The target is the ARIP4-like helicase from Caligidae, possibly a single domain of it: MALLKLNREKEAERDCTLAISLDPTYAKAYIRRAYARSGLKRYSDAITDYEKVLEIEPKNKMAKTEIEKLRLLDRSPSKKPLNPSPPLRKI

The starting design is a 72-residue minibinder: MSAAKLRKMRRGIRVMFRAMDRALGNEAPEEDEEELSTEQEIAEIAEMLDLADEEGLEFGALRRFFEAFFLA

Here is the predicted structure of the unmutated complex.
């Protein structure tokens, strides 16, 4: 199941790339390619596609929202702050 | 590729992507799109795929979706 899903996302990415080559201004094809790339955990590539959506449709709020979400996934900041807090006492 | 062929392929691509959105439960806003009938959608997508084959372009996932969803 997981391997089949990854193969489907790779194929979806290829099909969207072909669609984009035929119509470089079709925002929906970039949106679908970004979704496929996100499923492959290729977050920076997906962000690039959503940025293209904003070049085509500057008022696309969904693309802006997705870019912010993907930037959080693409960064791997330390989950834990490096400043351990000492235990606080009630005073 | 001729401009007429490119225009037909672009149209079929849009019809296909909208059909996939509907099948995935993404509610397309109603463009009231002068909705193509299912028969018209099949014809547009099939023509696009035939033209792609003539050009050596392989839409593997879209073809599989089309065959499973419309022709089964």
């Amino acid at each position: 199941m997981a391997l089949l899903k990854l193969n489907r996302e790779k194929e979806a990415e290829r099909d969207c790339t072909l669609a984009i080559s035929l119509d470089p201004t079709y925002a929906k094809a970039y949106i679908r390619r970004a979704y496929a790339r996100s499923g492959l955990k290729r977050y920076s590539d997906a962000i690039t596609d959503y940025e293209k959506v904003l070049e085509i449709e500057p008022k696309n709020k969904m693309a802006k929202t997705e870019i912010e979400k993907l930037r959080l996934l693409d960064r791997s900041p330390s989950k834990k702050p490096l400043n351990p807090s000492p235990p606080l006492r009630k005073i | 590729m001729s401009a007429a062929k490119l225009r037909k392929m672009r149209r079929g691509i849009r019809v296909m992507f909208r059909a996939m959105d509907r099948a995935l439960g993404n509610e397309a806003p109603e463009e009231d799109e002068e909705e193509l009938s299912t028969e018209q959608e099949i014809a547009e997508i099939a023509e696009m795929l035939d033209l792609a084959d003539e050009e050596g372009l392989e839409f593997g996932a879209l073809r599989r979706f089309f065959e499973a969803f419309f022709l089964a």

The site is mostly helical. One stretch of the target presents charged R8, E11, R14 and D15 alongside nonpolar A12, C16, L18, A19 and L22. A loop follows with D23, P24 and Y26, and then a helix bearing K28, A29 and R32. Every structure and outcome here is computed rather than measured, so even a plausible effect on binding remains a prediction.

In the starting design, the binder's first helix lays L6, M9, R10 and I13 around the target's L22, and extends R14, F17, M20 and D21 toward the target's Y26, K28 and R32. Binder loop residues L57 and F59 reach L22 as well. At the beginning of the binder's third helix, the backbone of G60, A61 and L62 hydrogen-bonds to the target's D15, while R64 forms a salt bridge with the target's E11. Each step makes one or more swaps in the incumbent, the best design so far, and is compared with it.

The first step, L62H, is predicted to impair binding. The binder's L62, in the third helix, rests against the target's D15 and bonds to it through the backbone. Histidine keeps both contacts and adds hydrogen bonds to the target's D15 and R32, so the contacts alone do not explain the decline. One possibility is that the new bonds fail to repay the cost of taking polar groups out of water. Leucine stays.

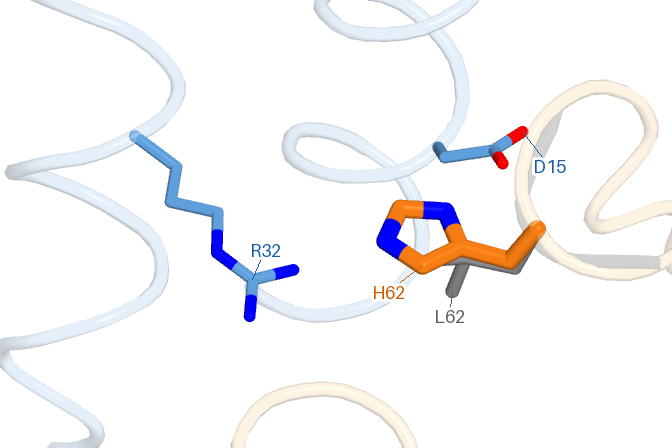
L62H beside the target's D15 and R32, with the old side chain in gray, the new one in orange and target residues in blue. Each close-up shows one of several predicted models, with close polar atoms joined by dashes; the text goes by what most predictions agree on, which may be fewer bonds.

R10P+A61E scores far below the incumbent. The binder's R10 had lain against the target's L22 and D23 and hydrogen-bonded to the L22 backbone, while A61 sat by the target's E11 and D15. The variant cannot be placed reliably on the target, so its contacts are unknown. Proline tends to disrupt a helix, and glutamate would bring negative charge up to an acidic patch. Either could be responsible, and both are dropped.

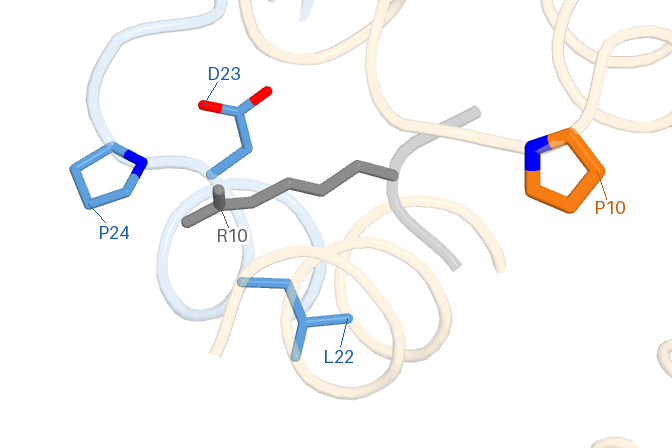
R10P near the target's L22, D23 and P24, with the variant laid onto the earlier design's pose.

F17N+G60S comes out behind in the prediction. The ring of the binder's F17, in the first helix, spans the target's C16, Y26, K28, A29 and R32. Asparagine trades that broad coverage for hydrogen bonds to Y26 and R32, and the binder's I13 also loses the target's L22. Serine at 60 keeps the backbone bond to the target's D15. The lost nonpolar surface is the likelier cause, although this step cannot separate the swaps. Neither is kept.

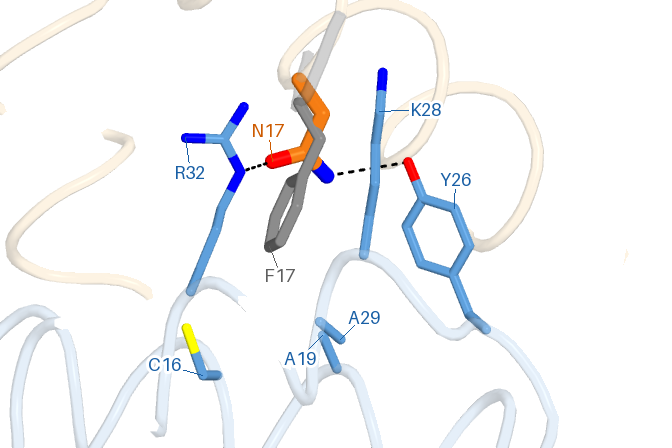
F17N among the target's C16, A19, Y26, K28, A29 and R32.

The single swap F59I is predicted to be very harmful. From its loop, the binder's F59 covers the target's D15, L18, A19 and L22. Isoleucine only grazes D15 and L18 and no longer reaches the others. Since both side chains are hydrophobic, the difference probably lies in reach and shape: a short, branched group cannot cover what the flat ring does. Phenylalanine remains.

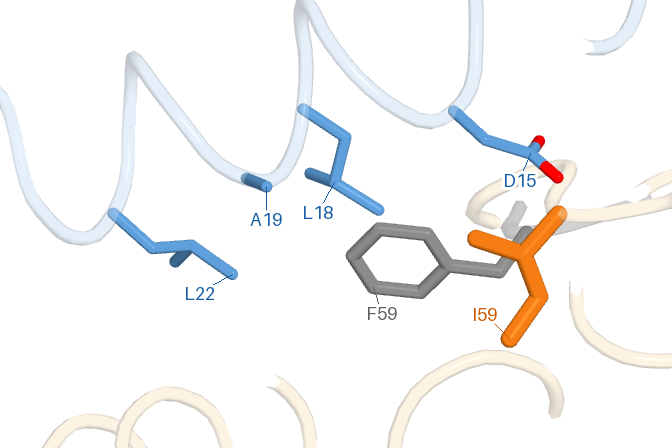
F59I opposite the target's D15, L18, A19 and L22.

E30D+G60T is predicted to improve binding. Binder position 30 lies in a loop and makes no lasting contact with the target as either acid. Threonine at 60 preserves the backbone bond to the target's D15 and adds contact with E11, which glycine, having no side chain, did not make. Elsewhere, the binder's F17 picks up the target's A19, and R64 settles against the target's R8. The contacts point toward threonine, but neither swap is tested alone. Both enter the new incumbent.

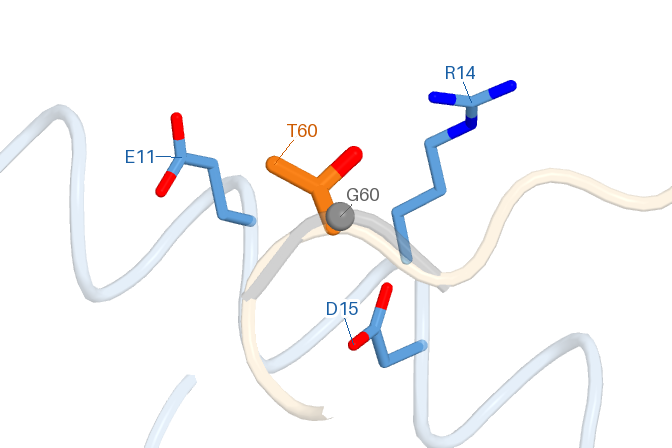
G60T next to the target's E11, R14 and D15.

On this background, F17N by itself scores far below the incumbent. Asparagine stays near the target's Y26 and hydrogen-bonds to R32, but gives up C16, A19, K28 and A29. The losses spread along the binder: M20 leaves the target's R32, the L62 side chain leaves D15, and R64 leaves R8. This time the effect belongs to position 17 alone, and it suggests that a nonpolar side chain here helps seat the whole interface. The swap is discarded.

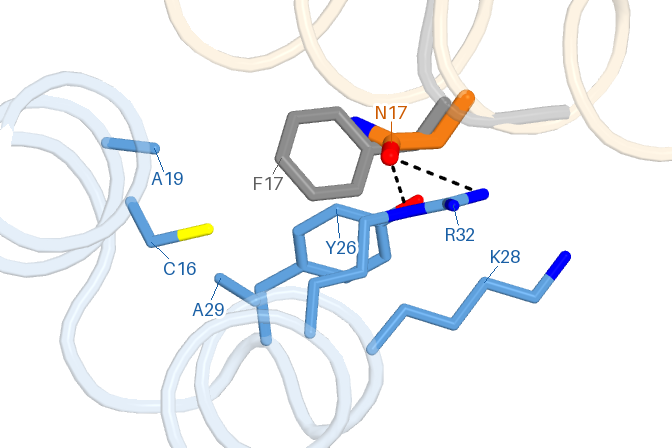
F17N and the surrounding target residues C16, A19, Y26, K28, A29 and R32.

R10K is predicted to be harmless, with no clear gain either. Lysine in the binder's first helix still lies against the target's D23, but lacks arginine's contact with L22 and its hydrogen bond to that residue's backbone. Those interactions appear dispensable, at least when a long, positive, helix-compatible side chain remains beside the aspartate. The incumbent keeps arginine.

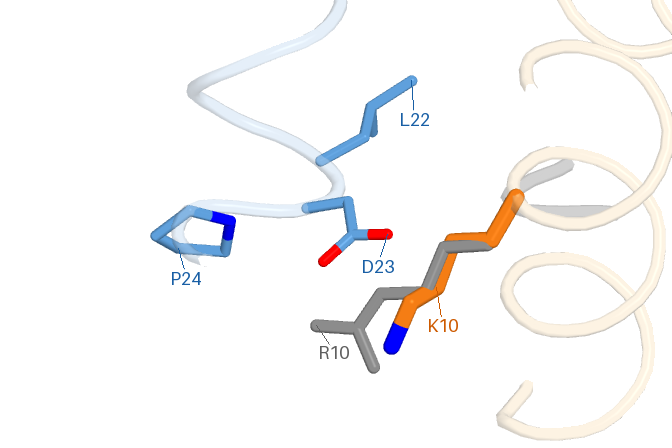
R10K alongside the target's L22, D23 and P24.

F69H comes out ahead in the prediction. Position 69 is in the binder's third helix, and neither phenylalanine nor histidine there has a persistent contact with the target. The interface therefore offers no explanation. The more polar ring may suit the binder's own fold or surface, though that is conjecture. H69 is carried forward.

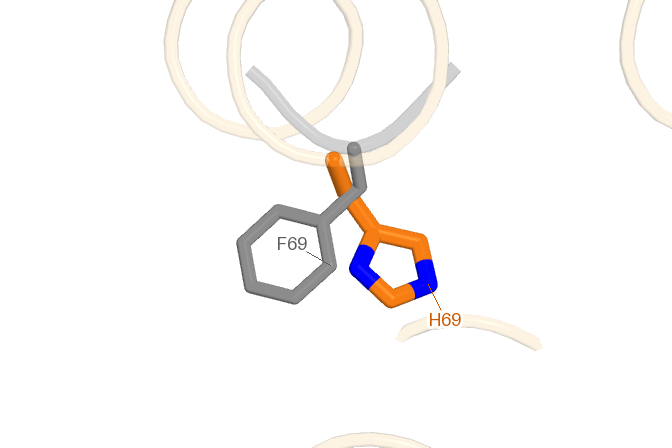
F69H, with no target residue close enough to be drawn.

I13V+A61R is predicted to impair binding severely. The binder's I13 touches the target's A19, L22 and Y26, whereas the shorter valine retains only Y26. Arginine at 61 keeps the backbone bond to the target's D15, but exchanges alanine's contact with E11 for one with A12. It also hydrogen-bonds to the backbone of the target's R8, bringing like charges close, and the binder's R64 moves away from that residue. Thinner hydrophobic contact and charge repulsion are both credible causes, and the pair is rejected.

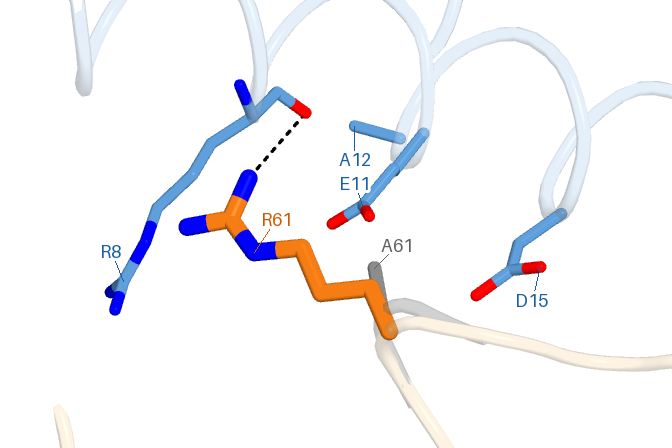
A61R near the target's R8, E11, A12 and D15.

L24I+F59L scores below the incumbent. Binder residue 24, in the first helix, only brushes the target's R32 before and after. Leucine at 59 holds on to the target's D15 and L18 but misses A19 and L22. The binder's M9 also loses L22, and F17 loses A19. The resemblance to F59I makes the missing ring the likely cause, although the swaps are not separated here. Neither is retained.

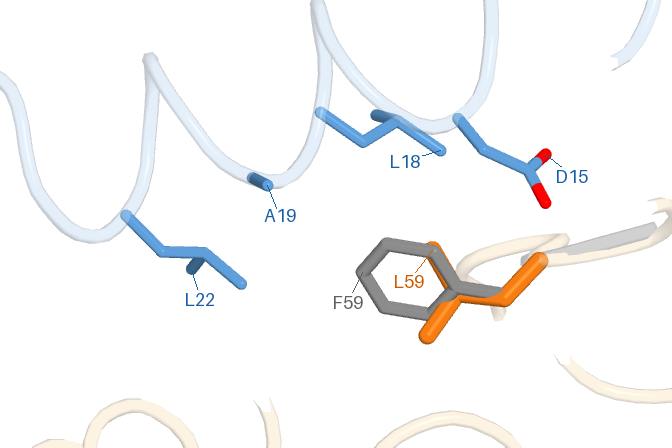
F59L facing the target's D15, L18, A19 and L22.

The combination L6K+I13T is predicted to be strongly harmful. Both positions are in the binder's first helix and both had touched the target's L22. Lysine at 6 falls out of contact, threonine at 13 keeps A19 while losing L22 and Y26, and the binder's L57 comes off L22 too. A new backbone hydrogen bond between the binder's R14 and the target's Y26 evidently does not compensate. Together the polar swaps seem to dismantle the hydrophobic cover over L22, in unknown shares. The incumbent stands.

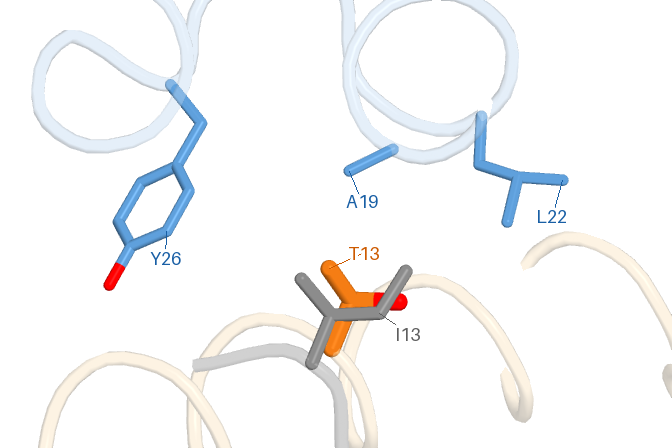
I13T by the target's A19, L22 and Y26.

A28N+L62F is predicted to be helpful. Asparagine in the binder's loop makes a faint contact with the target's K28, where alanine had no consistent one. Phenylalanine at 62 lies against the target's D15 and keeps the backbone bond, just as leucine did, while the binder's I13 loses the target's Y26. These small changes do not account for the gain. Given the earlier histidine result, position 62 may prefer nonpolar bulk, but the asparagine could also contribute. Both swaps join the incumbent.

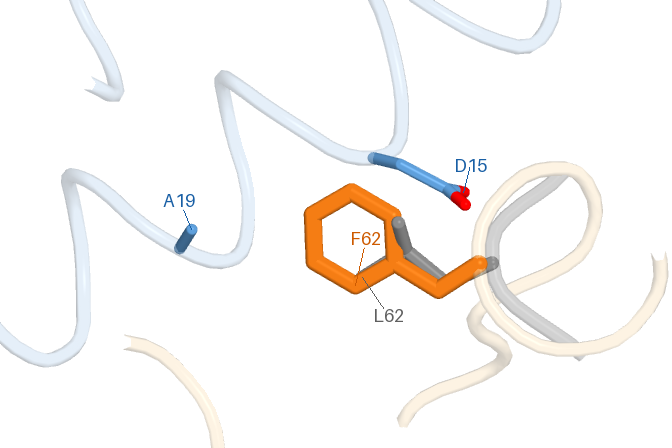
L62F with the target's D15 and A19.

M1I+R14W falls far behind in the prediction. The binder's first residue only skims the target's L22, whether methionine or isoleucine. In the incumbent, the binder's R14 now forms a salt bridge with the target's D23 as well as lying against Y26. Tryptophan maintains the Y26 contact but offers D23 only a neutral hydrogen bond. Losing the charge pair, or fitting in a rigid ring, is a reasonable explanation, though M1I is not excluded. Both are set aside.

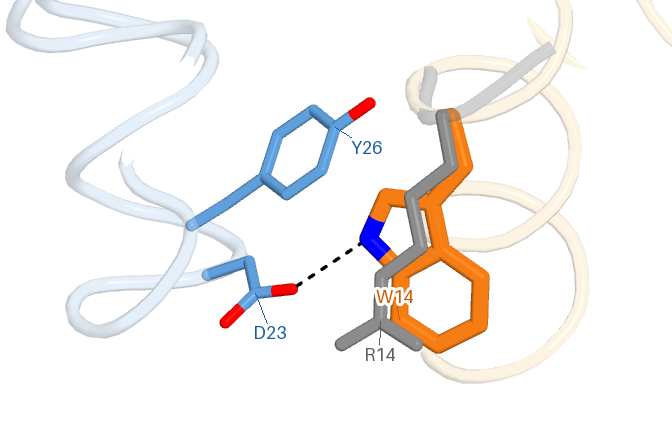
R14W against the target's D23 and Y26.

F17L+L24A scores about level with the incumbent. Leucine at binder position 17 keeps the target's Y26, K28 and A29 while giving up C16, A19 and R32. Alanine at 24 loses the marginal contact with R32, and the binder's F59 slips off the target's L22. Compared with asparagine, leucine suggests that hydrophobic character matters more at 17 than an aromatic ring does. With no gain, the pair is not adopted.

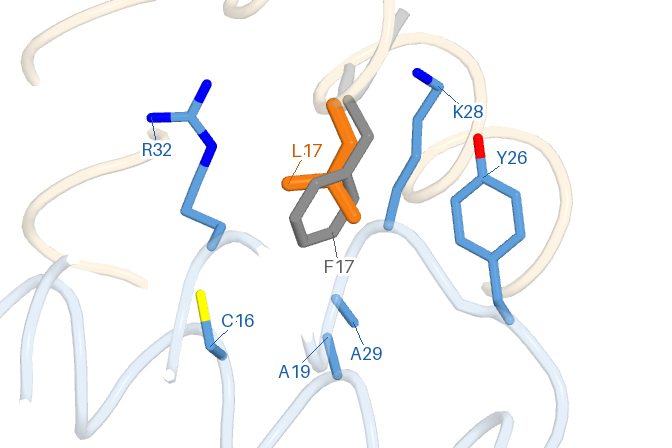
F17L amid the target's C16, A19, Y26, K28, A29 and R32.

L24A alone is predicted to be harmless. Shortening this binder side chain removes only its glancing contact with the target's R32, which apparently contributes little. It also makes it unlikely that L24A was hiding a large penalty from F17L in the previous step. The incumbent is unchanged.

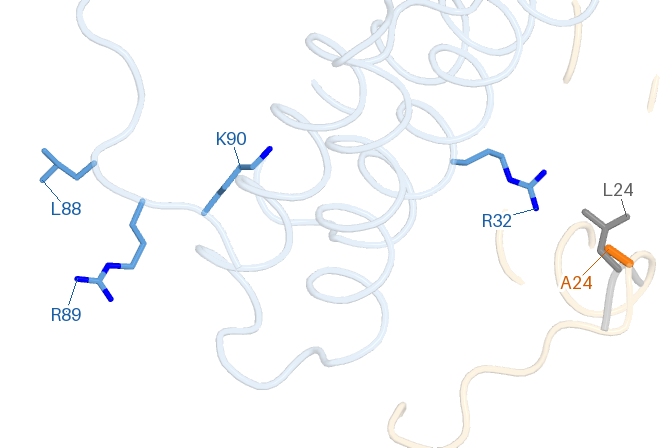
L24A in the vicinity of the target's R32, L88, R89 and K90.

L24V+D30S comes out roughly even in the prediction. Valine, like alanine, does not maintain the binder's light touch on the target's R32, and loop position 30 stays clear of the target as either aspartate or serine. Both positions look peripheral to binding, and neither swap is taken up.

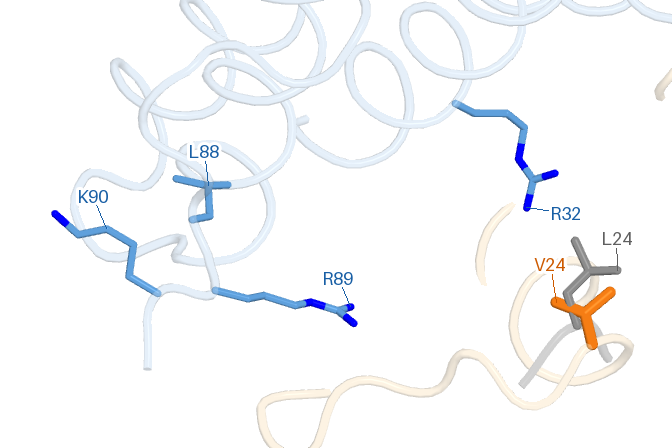
L24V near the target's R32, L88, R89 and K90.

I13M+F59Y is predicted to impair binding greatly. Methionine at binder position 13 reaches the target's A19 and L22, as isoleucine does. Tyrosine at 59 keeps the target's D15 and L18 but loses L22, while the binder's A61 gains a contact with A12. The added hydroxyl may fit poorly on this nonpolar patch, and methionine's flexibility could also carry a cost. Losing the L22 contact cannot be the whole story, since F17L+L24A lost it without harm. The pair is dropped.

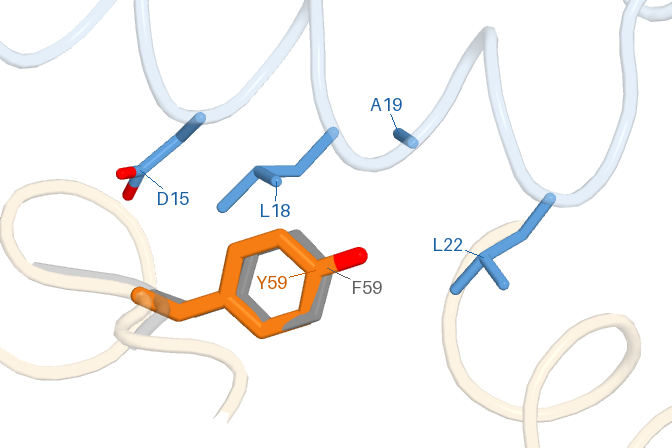
F59Y over the target's D15, L18, A19 and L22.

D21A+D30R is predicted to leave binding about the same. Alanine in the binder's first helix removes the salt bridges from D21 to the target's K28 and R32, and arginine at 30 does not engage the target. The binder's E33 forms a new salt bridge with K28, which may offset the loss. Alternatively, these charge pairs may be worth little in competition with water. Neither swap is carried forward.

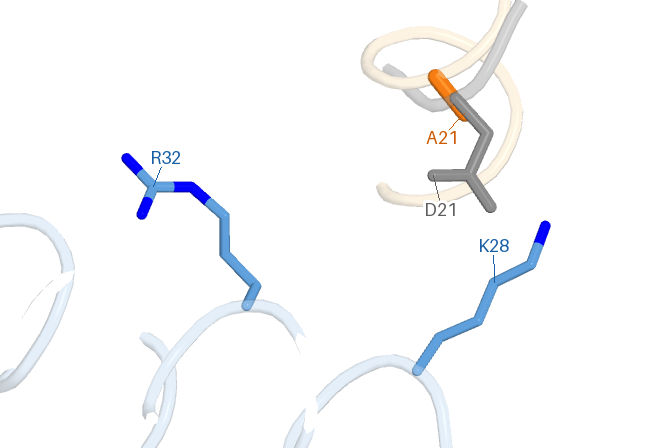
D21A opposite the target's K28 and R32.

The best design overall is the incumbent carrying A28N+E30D+G60T+L62F+F69H. It scores far above the starting design, and its interface is predicted with confidence.

Its sequence is: MSAAKLRKMRRGIRVMFRAMDRALGNENPDEDEEELSTEQEIAEIAEMLDLADEEGLEFTAFRRFFEAHFLA

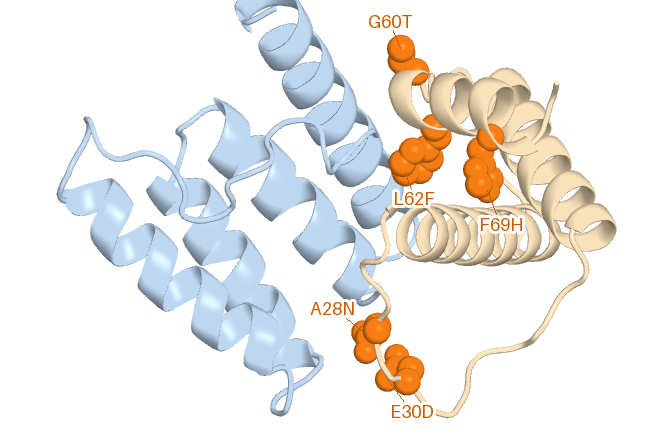
The whole final complex, with the target in pale blue, the binder in pale orange and side chains that differ from the start as orange spheres.

For this target, the predictions favor hydrophobic cover over L18, A19 and L22, and over the neighboring patch around Y26 and A29. The firmest evidence concerns binder positions 59 and 17. Position 59 does best with phenylalanine, as every variant with isoleucine, leucine or tyrosine there falls behind. Position 17 wants a sizeable nonpolar residue, phenylalanine or apparently leucine, and fares badly with asparagine. The binder's L6, I13 and L57 complete the cover over the target's L22 and are best left hydrophobic, though 6 and 13 are changed only in pairs and 57 is untested.

At the target's E11 and D15, the favored arrangement keeps the backbone bonds from binder positions 60 to 62, with threonine at 60, a small uncharged alanine at 61, nonpolar bulk at 62 and R64 paired with E11. Near the target's D23, it keeps arginine at binder position 14 and accepts arginine or lysine at 10. These preferences rest largely on paired swaps, as do the warnings against proline at 10 and charge at 61. Binder positions 24 and 30, and probably 21, leave room for variation, while histidine at 69 is favored for reasons the interface does not show. Above all, the predictions argue against giving up nonpolar contact in exchange for extra hydrogen bonds.